# A nanobody against polyhydroxyalkanoic acid synthase

The surface covered by this nanobody was largely nonpolar, a patch of helix and loop rich in methionine, with a glutamate at one edge. It belonged to a polyhydroxyalkanoic acid synthase from Alphaproteobacteria, of which the sequence below may be a single domain.

Target sequence: MSNPLVIDIPHKLDRAEVRRRMAAKVGDLPKHIPGGMAEVRSSWPSEDRMNVVVSAMGQDVVCDLDVQDHLVRVSLVLPPLLGMMSGMIEAVVRERGRSVLEDKRKD

Starting nanobody: QVQLQESGGGLVQAGGSLRLSCAASGSISGIAFRGWYRQAPGKQRELVAVINSRRASYADSVKGRFTISRDNAKNTVYLQMDSLRPEDTAVYYCNAIEESSFPKQYWGQGTQVTVSS

Co-folded model of the target and the binder:
């Protein structure tokens, strides 16, 4: 049984804006995935929970995103073959999440 | 600016062996992962083997039969393929990945491996 990789991405937005950006940006995920072609499936099992499955390179990565007041908690289940890349995958997720959730007000 | 050049593909009988080579040139200091992928007709490209500075990892379908290794002096990565099966028939691509929060990857042109029964 694989333990998920858990990444907390802070934000200063309200939940509705976070949900809007996540929905708008999920289609851009294939551009950031090593190995080229990827398929992305997403759904919202509840108002503040998003499930994303990324299928690439013969592997599936299952993502659960939990929208909270001050952060989005991302849980990734990595297949064993990708395990050595987990540090890089975490760095990518943190940076993409930061960019998507960036508060563009000055400070 | 990393260039990758594969060699060693060809036609081989089932049960046979081949060794693929992937020479890298250019600015390779940032490369953290080298790997081999394959794509059979009508299928998605799949990761076969990957190596970093410390260890290698393999797809279940090739574990025990394929070995990835590297020669740092030659900037070359190898895939030793033993006990080949017809289902290993594919175009094999080598790959190099810069480690960062914006990973850049580089691909070779591919080399055909055909395993006849």
């Amino acid at each position: 049984m694989s333990n998920p990789l858990v990444i907390d991405i802070p934000h200063k937005l309200d939940r509705a804006e976070v949900r809007r950006r996540m929905a708008a940006k999920v289609g851009d995920l294939p551009k950031h995935i090593p190995g080229g072609m990827a398929e992305v499936r997403s759904s919202w099992p509840s108002e503040d929970r998003m499930n994303v499955v990324v299928s690439a390179m013969g592997q599936d990565v299952v993502c659960d995103l939990d929208v909270q007041d001050h952060l989005v908690r991302v849980s990734l289940v990595l297949p064993p073959l990708l395990g050595m890349m987990s540090g890089m995958i975490e760095a990518v997720v943190r940076e993409r999440g930061r960019s998507v959730l960036e508060d563009k007000r000055k400070d | 600016q990393v260039q990758l050049q594969e060699s060693g593909g060809g036609l081989v009988q089932a049960g046979g062996s081949l060794r693929l080579s992937c020479a890298a040139s250019g600015s390779i200091s940032g490369i953290a992962f080298r790997g081999w992928y394959r794509q059979a007709p009508g299928k998605q490209r799949e990761l076969v083997a990957v190596i970093n500075s410390r260890r290698a990892s393999y797809a279940d379908s090739v574990k025990g039969r394929f070995t990835i290794s590297r020669d740092n002096a030659k900037n070359t990565v190898y895939l030793q393929m033993d006990s080949l099966r017809p289902e290993d028939t594919a175009v094999y691509y080598c790959n190099a990945i810069e480690e960062s929060s914006f990973p850049k990857q580089y691909w070779g042109q591919g080399t055909q491996v055909t395993v006849s029964s």

Residues are numbered sequentially along each chain, not by an antibody convention. All structures and binding effects are computed estimates that experiments would have to confirm.

Initially, the binder's CDR1 and CDR2 lay against target M84 and M85, its framework met target M57 and L81, and CDR3 reached target P34, G35, M88, A91, V92 and E95. Each round altered the baseline, the best design up to then, and only improvements were carried forward.

## Round 1: R to G at position 55

With G replacing R55, predicted binding held steady. Both residues only grazed target M84, so the long, charged CDR2 side chain apparently contributed little at this stage.

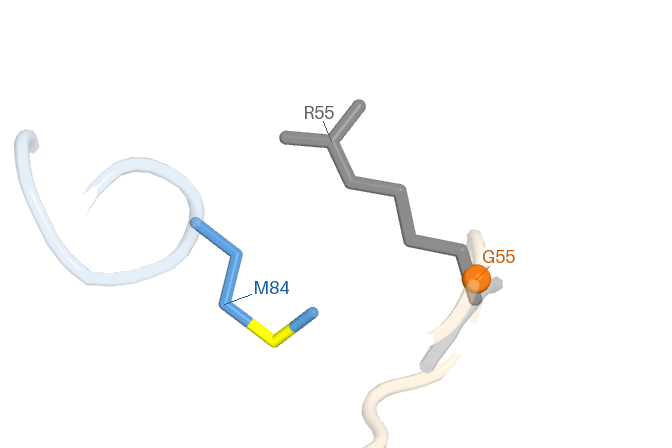
R to G at position 55 near target M84, with the old side chain gray, the new one orange and target residues blue. Here and below, any dashes link polar atoms that lie close in one sampled model; the text counts only contacts that most of the models share.

## Round 2: V to L at position 50

Once L replaced V50, the binder was predicted to bind about as before. Leucine kept valine's nonpolar contact with target M84 and M85, and binder S57 gained a hydrogen bond to the backbone of target L81, without net benefit.

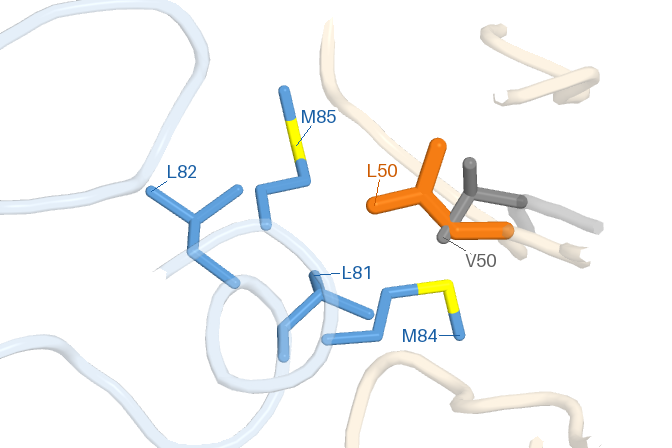
V to L at position 50, with target L81, L82, M84 and M85.

## Round 3: S to Y at position 57

The binder's S57 was changed to Y, and severe impairment of binding was predicted. This CDR2 serine had skimmed target P80, L81 and M84. The variant could not be placed reliably, perhaps because the ring had too little room.

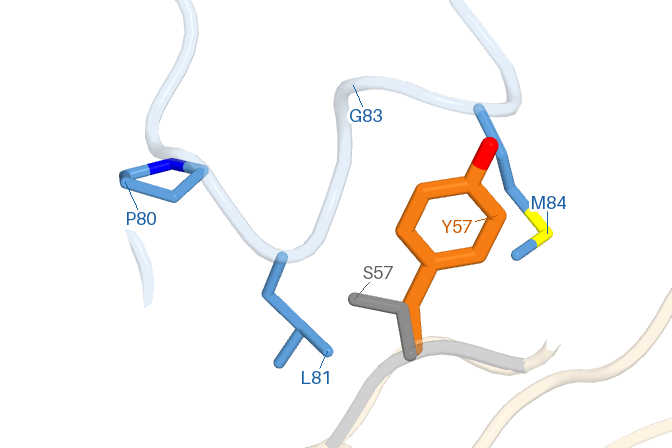
S to Y at position 57, overlaid on the earlier pose beside target P80, L81, G83 and M84.

## Round 4: S to W at position 100

Tryptophan in place of S100 was evaluated, and the prediction was strongly unfavorable. The serine had only brushed target M88 and V92, and the variant had no dependable binding geometry. The bulky indole may have disturbed the shape of CDR3.

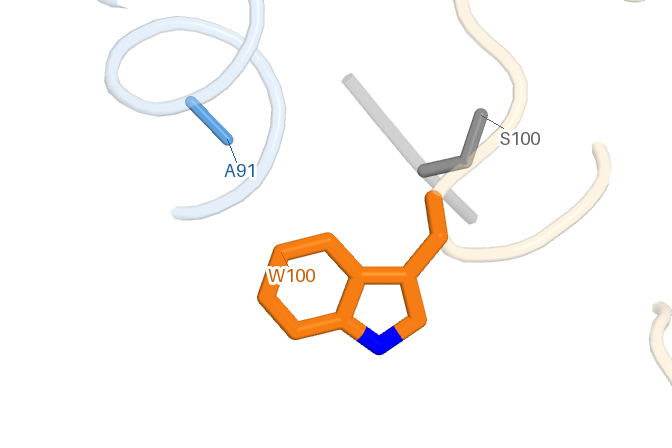
S to W at position 100, overlaid on the earlier pose near target A91.

## Round 5: F to K at position 102

In the variant with K for F102, predicted recognition was far poorer than in the baseline. Phenylalanine had rested against target E95. Lysine might seem a natural partner for glutamate, yet no credible complex emerged, suggesting that the ring offered more than a charge could.

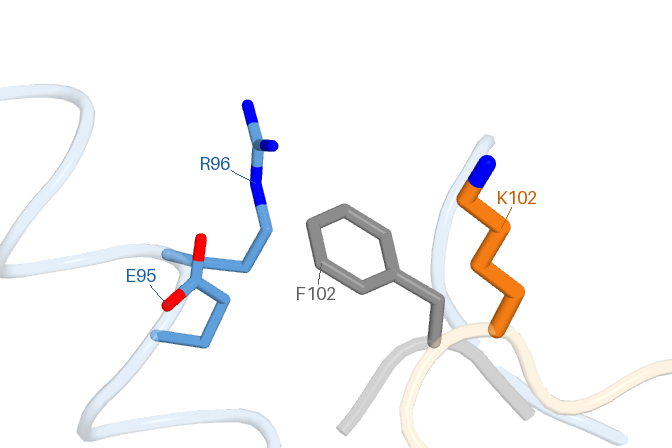
F to K at position 102, overlaid on the earlier pose beside target E95 and R96.

## Round 6: V to Y at position 50, R to V at 55, S to W at 100, Q to H at 105

With these substitutions together, predicted binding weakened sharply. The contacts of binder V50 with target M84 and M85, and of binder Q105 with target P34 and G35, gave way to an uncertain placement. W100 had been damaging alone, so the others could not be judged.

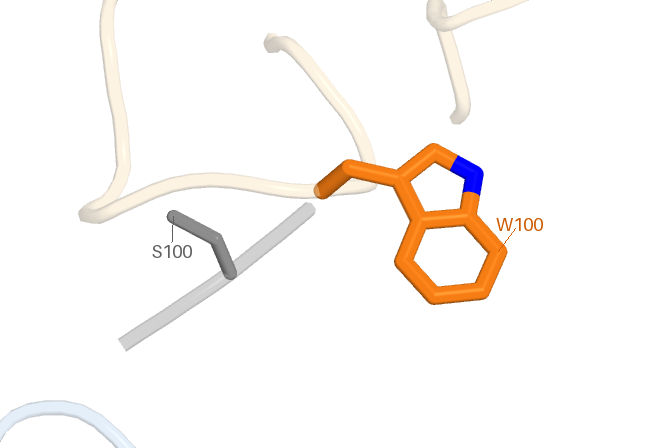
S to W at position 100, overlaid on the earlier pose, with no target residue near enough to draw.

## Round 7: Y to F at position 58, A to S at 59, I to V at 97, F to W at 102

Once these changes were made, the binder was predicted to bind more loosely. Binder positions 58 and 59 stayed marginal to target L81, and V97 still met target M88. Binder W102 left target E95 for H32 and R96, while binder E99 lost target M88. The shifted CDR3 contacts may have been responsible, but no substitution was isolated.

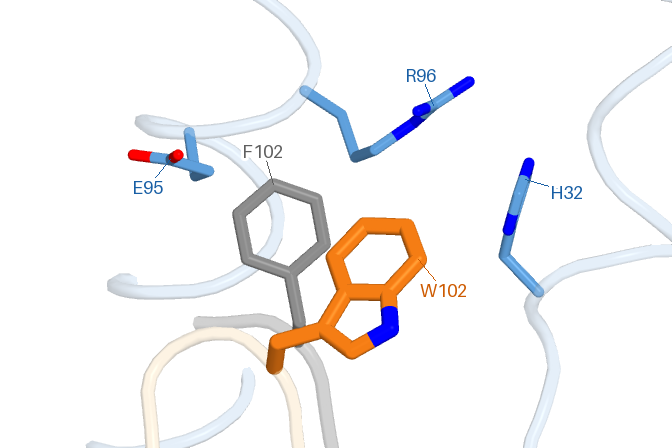
F to W at position 102, with target H32, E95 and R96.

## Round 8: A to V at position 56

The binder's A56 was changed to V, with no net effect predicted. Either side chain sat at the fringe of target M84, so the added carbons apparently found little to cover.

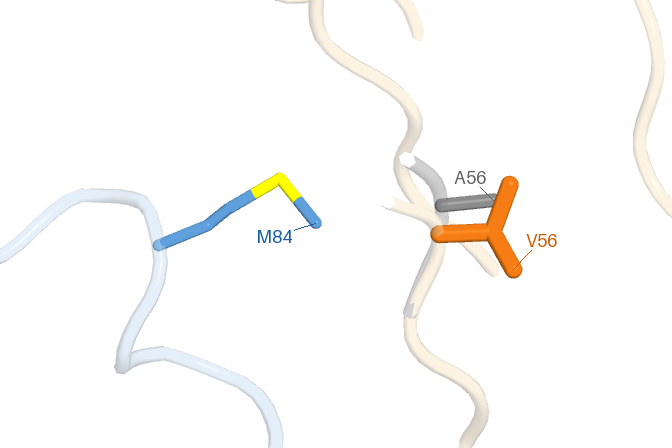
A to V at position 56, near target M84.

## Round 9: E to A at position 99

Alanine in place of E99 was assessed, and the predicted effect was favorable. Both residues contacted target M88. Alanine probably spared the cost of stripping water from a carboxylate beside a nonpolar side chain. This variant became the baseline.

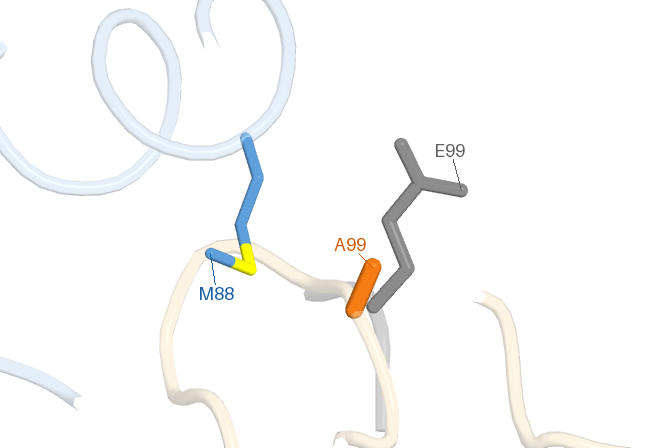
E to A at position 99, beside target M88.

## Round 10: I to Y at position 97

In the variant with Y for I97, predicted recognition was much poorer than in the baseline. Isoleucine had lain against target M88, whereas the tyrosine variant had no trustworthy pose. The space probably suited a compact aliphatic group better than a long polar ring.

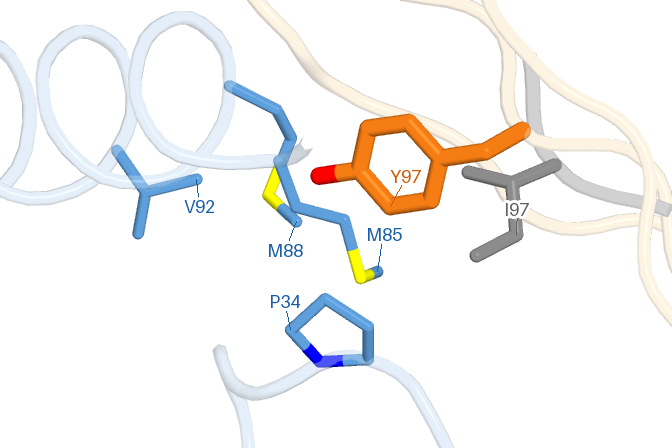
I to Y at position 97, with target P34, M85, M88 and V92.

## Round 11: Q to V at position 105

With V replacing Q105, predicted binding improved. Valine gave up glutamine's hydrogen bond to the backbone of target G35 but kept the contact with target P34, and binder W107 now reached target M57. Nonpolar fit seemed to outweigh the lost bond, and V105 was carried forward.

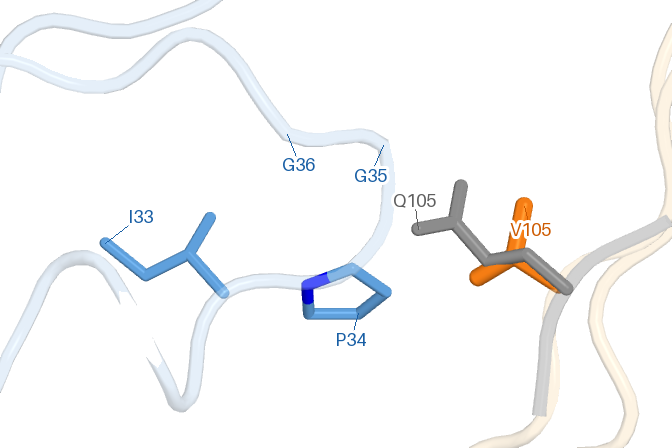
Q to V at position 105, with target I33, P34, G35 and G36.

## Round 12: F to Y at position 33, V to P at 50, A to K at 59, S to R at 101

Once this set was introduced, the binder was predicted to bind more tightly. In CDR1, Y33 kept the ring's contacts with target M84, M85 and M88 and added a hydrogen bond to the M84 backbone. Binder P50 met target L81 and M84 instead of M84 and M85, while binder K59 stayed peripheral.

Binder R101 retained contact with target A91 and E95 and formed a salt bridge with the latter, and framework R45 reached target M57. The new polar bonds were plausible contributors, though credit belonged to the whole set, which entered the baseline.

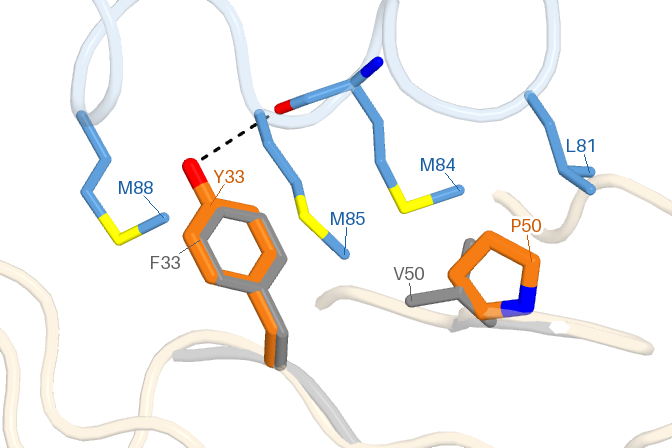
F to Y at position 33 and V to P at position 50, with target L81, M84, M85 and M88.

## Round 13: S to A at position 57

The binder's S57 was changed to A, and essentially no effect on binding was predicted. Alanine skimmed target L81 and M84 but no longer P80, and binder L47 gained contact with target Q59. Given the tyrosine result, small size seemed more important here than the hydroxyl.

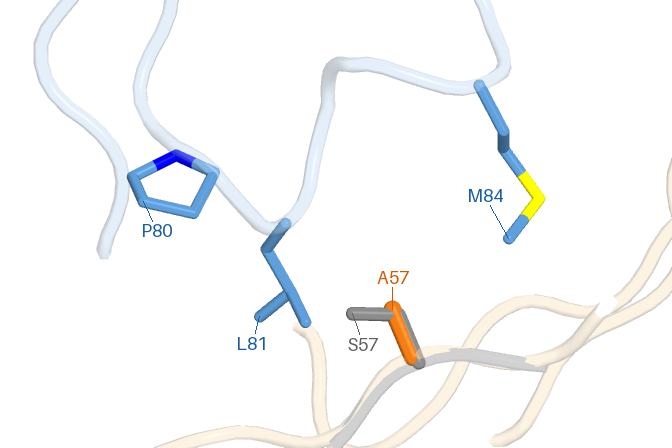
S to A at position 57, with target P80, L81 and M84.

## Round 14: P to L at position 103

Leucine in place of P103 was evaluated, and the prediction was highly unfavorable. Proline had touched target P34, M88 and V92; leucine kept only M88. Binder W107 gained target P34, but binder I97 and A99 lost target M88, and binder R45 lost target M57. Proline's rigid ring had probably helped organize CDR3.

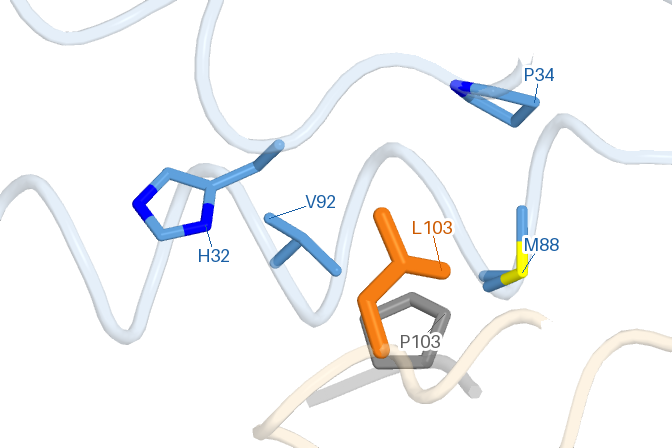
P to L at position 103, with target H32, P34, M88 and V92.

## Round 15: R to F at position 101

In the variant with F for R101, predicted recognition fell far below the baseline. The ring still met target A91 and E95 but could form no salt bridge. Binder R45, P103 and V105 also lost target M57, P34 and G35, respectively. The charge pair may have steadied the wider interface.

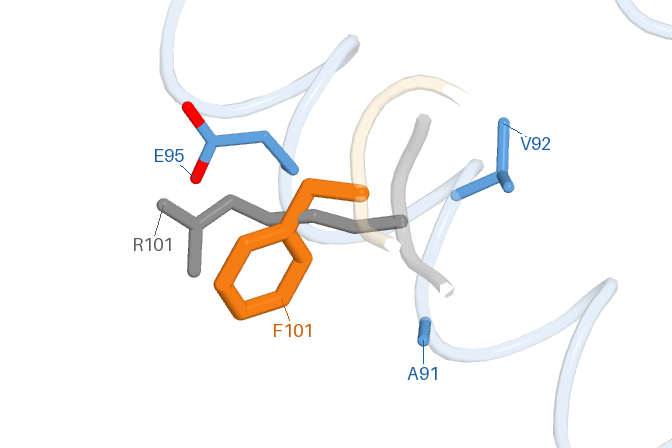
R to F at position 101, with target A91, V92 and E95.

## Round 16: R to V at position 55

With V replacing R55, predicted binding weakened greatly. Arginine by now lay against target M84, and the variant could not be positioned with confidence. Since glycine had been tolerated earlier, either that contact had become important or a branched residue strained the CDR2 turn.

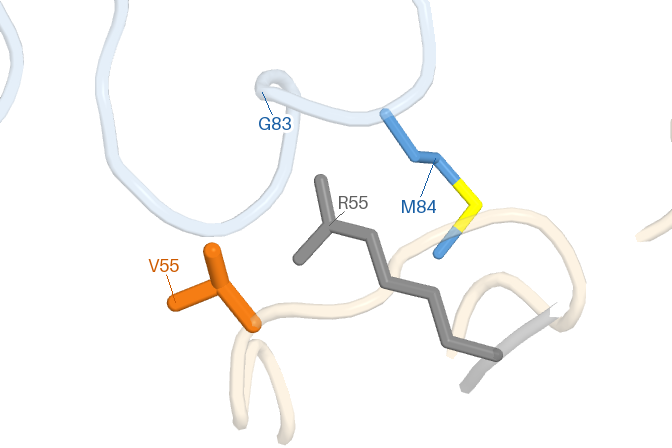
R to V at position 55, overlaid on the earlier pose beside target G83 and M84.

## Round 17: I to N at position 51, R to Y at 101, F to W at 102, P to N at 103

Once these substitutions were combined, the binder was predicted to bind far more loosely. No reliable pose remained. Binder I51 had been marginal to target M84, but the CDR3 changes removed both the charge facing target E95 and the proline against target P34, M88 and V92. Their separate costs were unresolved.

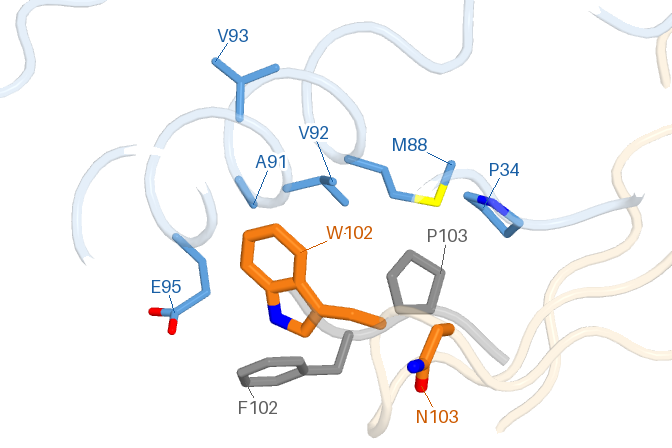
F to W at position 102 and P to N at position 103, overlaid on the earlier pose near target P34, M88, V92 and E95.

## Round 18: Y to M at position 33

The binder's Y33 was changed to M, and impaired binding was predicted. Methionine still met target M84 and M85 but lost M88 and the backbone hydrogen bond. Binder R45, I97 and P103 also lost target M57, M85 and P34, respectively. A flexible chain seemed a poor substitute for the broad ring.

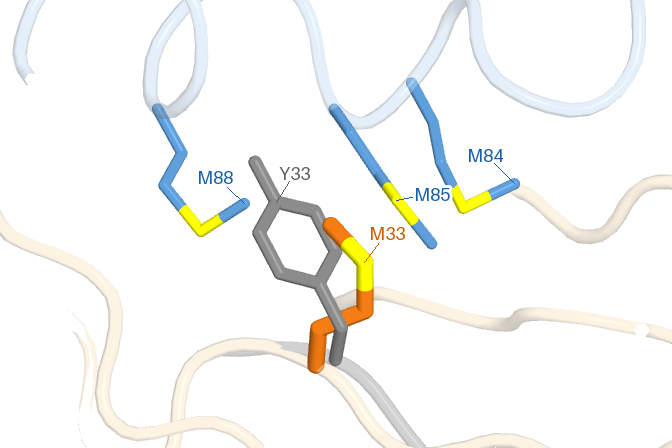
Y to M at position 33, with target M84, M85 and M88.

## The resulting design

The best design came from round 12, carrying Y33, P50, K59, A99, R101 and V105. Its interface was modelled with confidence, and its predicted binding far exceeded that of the starting nanobody.

Final nanobody: QVQLQESGGGLVQAGGSLRLSCAASGSISGIAYRGWYRQAPGKQRELVAPINSRRASYKDSVKGRFTISRDNAKNTVYLQMDSLRPEDTAVYYCNAIEASRFPKVYWGQGTQVTVSS

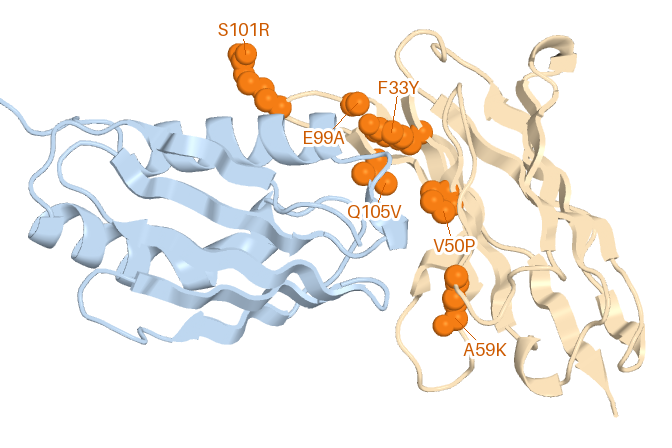
The final complex, with the target pale blue, the binder pale orange and side chains differing from the start as orange spheres.

## What the predictions favored

The predictions favored close nonpolar cover of target M84, M85 and M88, with an aromatic ring at binder position 33, compact aliphatic residues at 50 and 97, and alanine at 99. Binder P103 and V105 suited the region around target P34. The framework covered target M57 through Y37, R45, W107 and the backbone hydrogen bond of L47, though these went unvaried.

The favored design also bonded the binder's Y33 to the target M84 backbone and paired its R101 with target E95, alongside binder F102.

On the binder, the predictions argued against large aromatics at 57, 97 and 100, glutamate at 99, lysine at 102, valine at 55, methionine at 33, and giving up R101 or P103. Modest changes at peripheral positions 56 and 57 were tolerated but brought no predicted gain.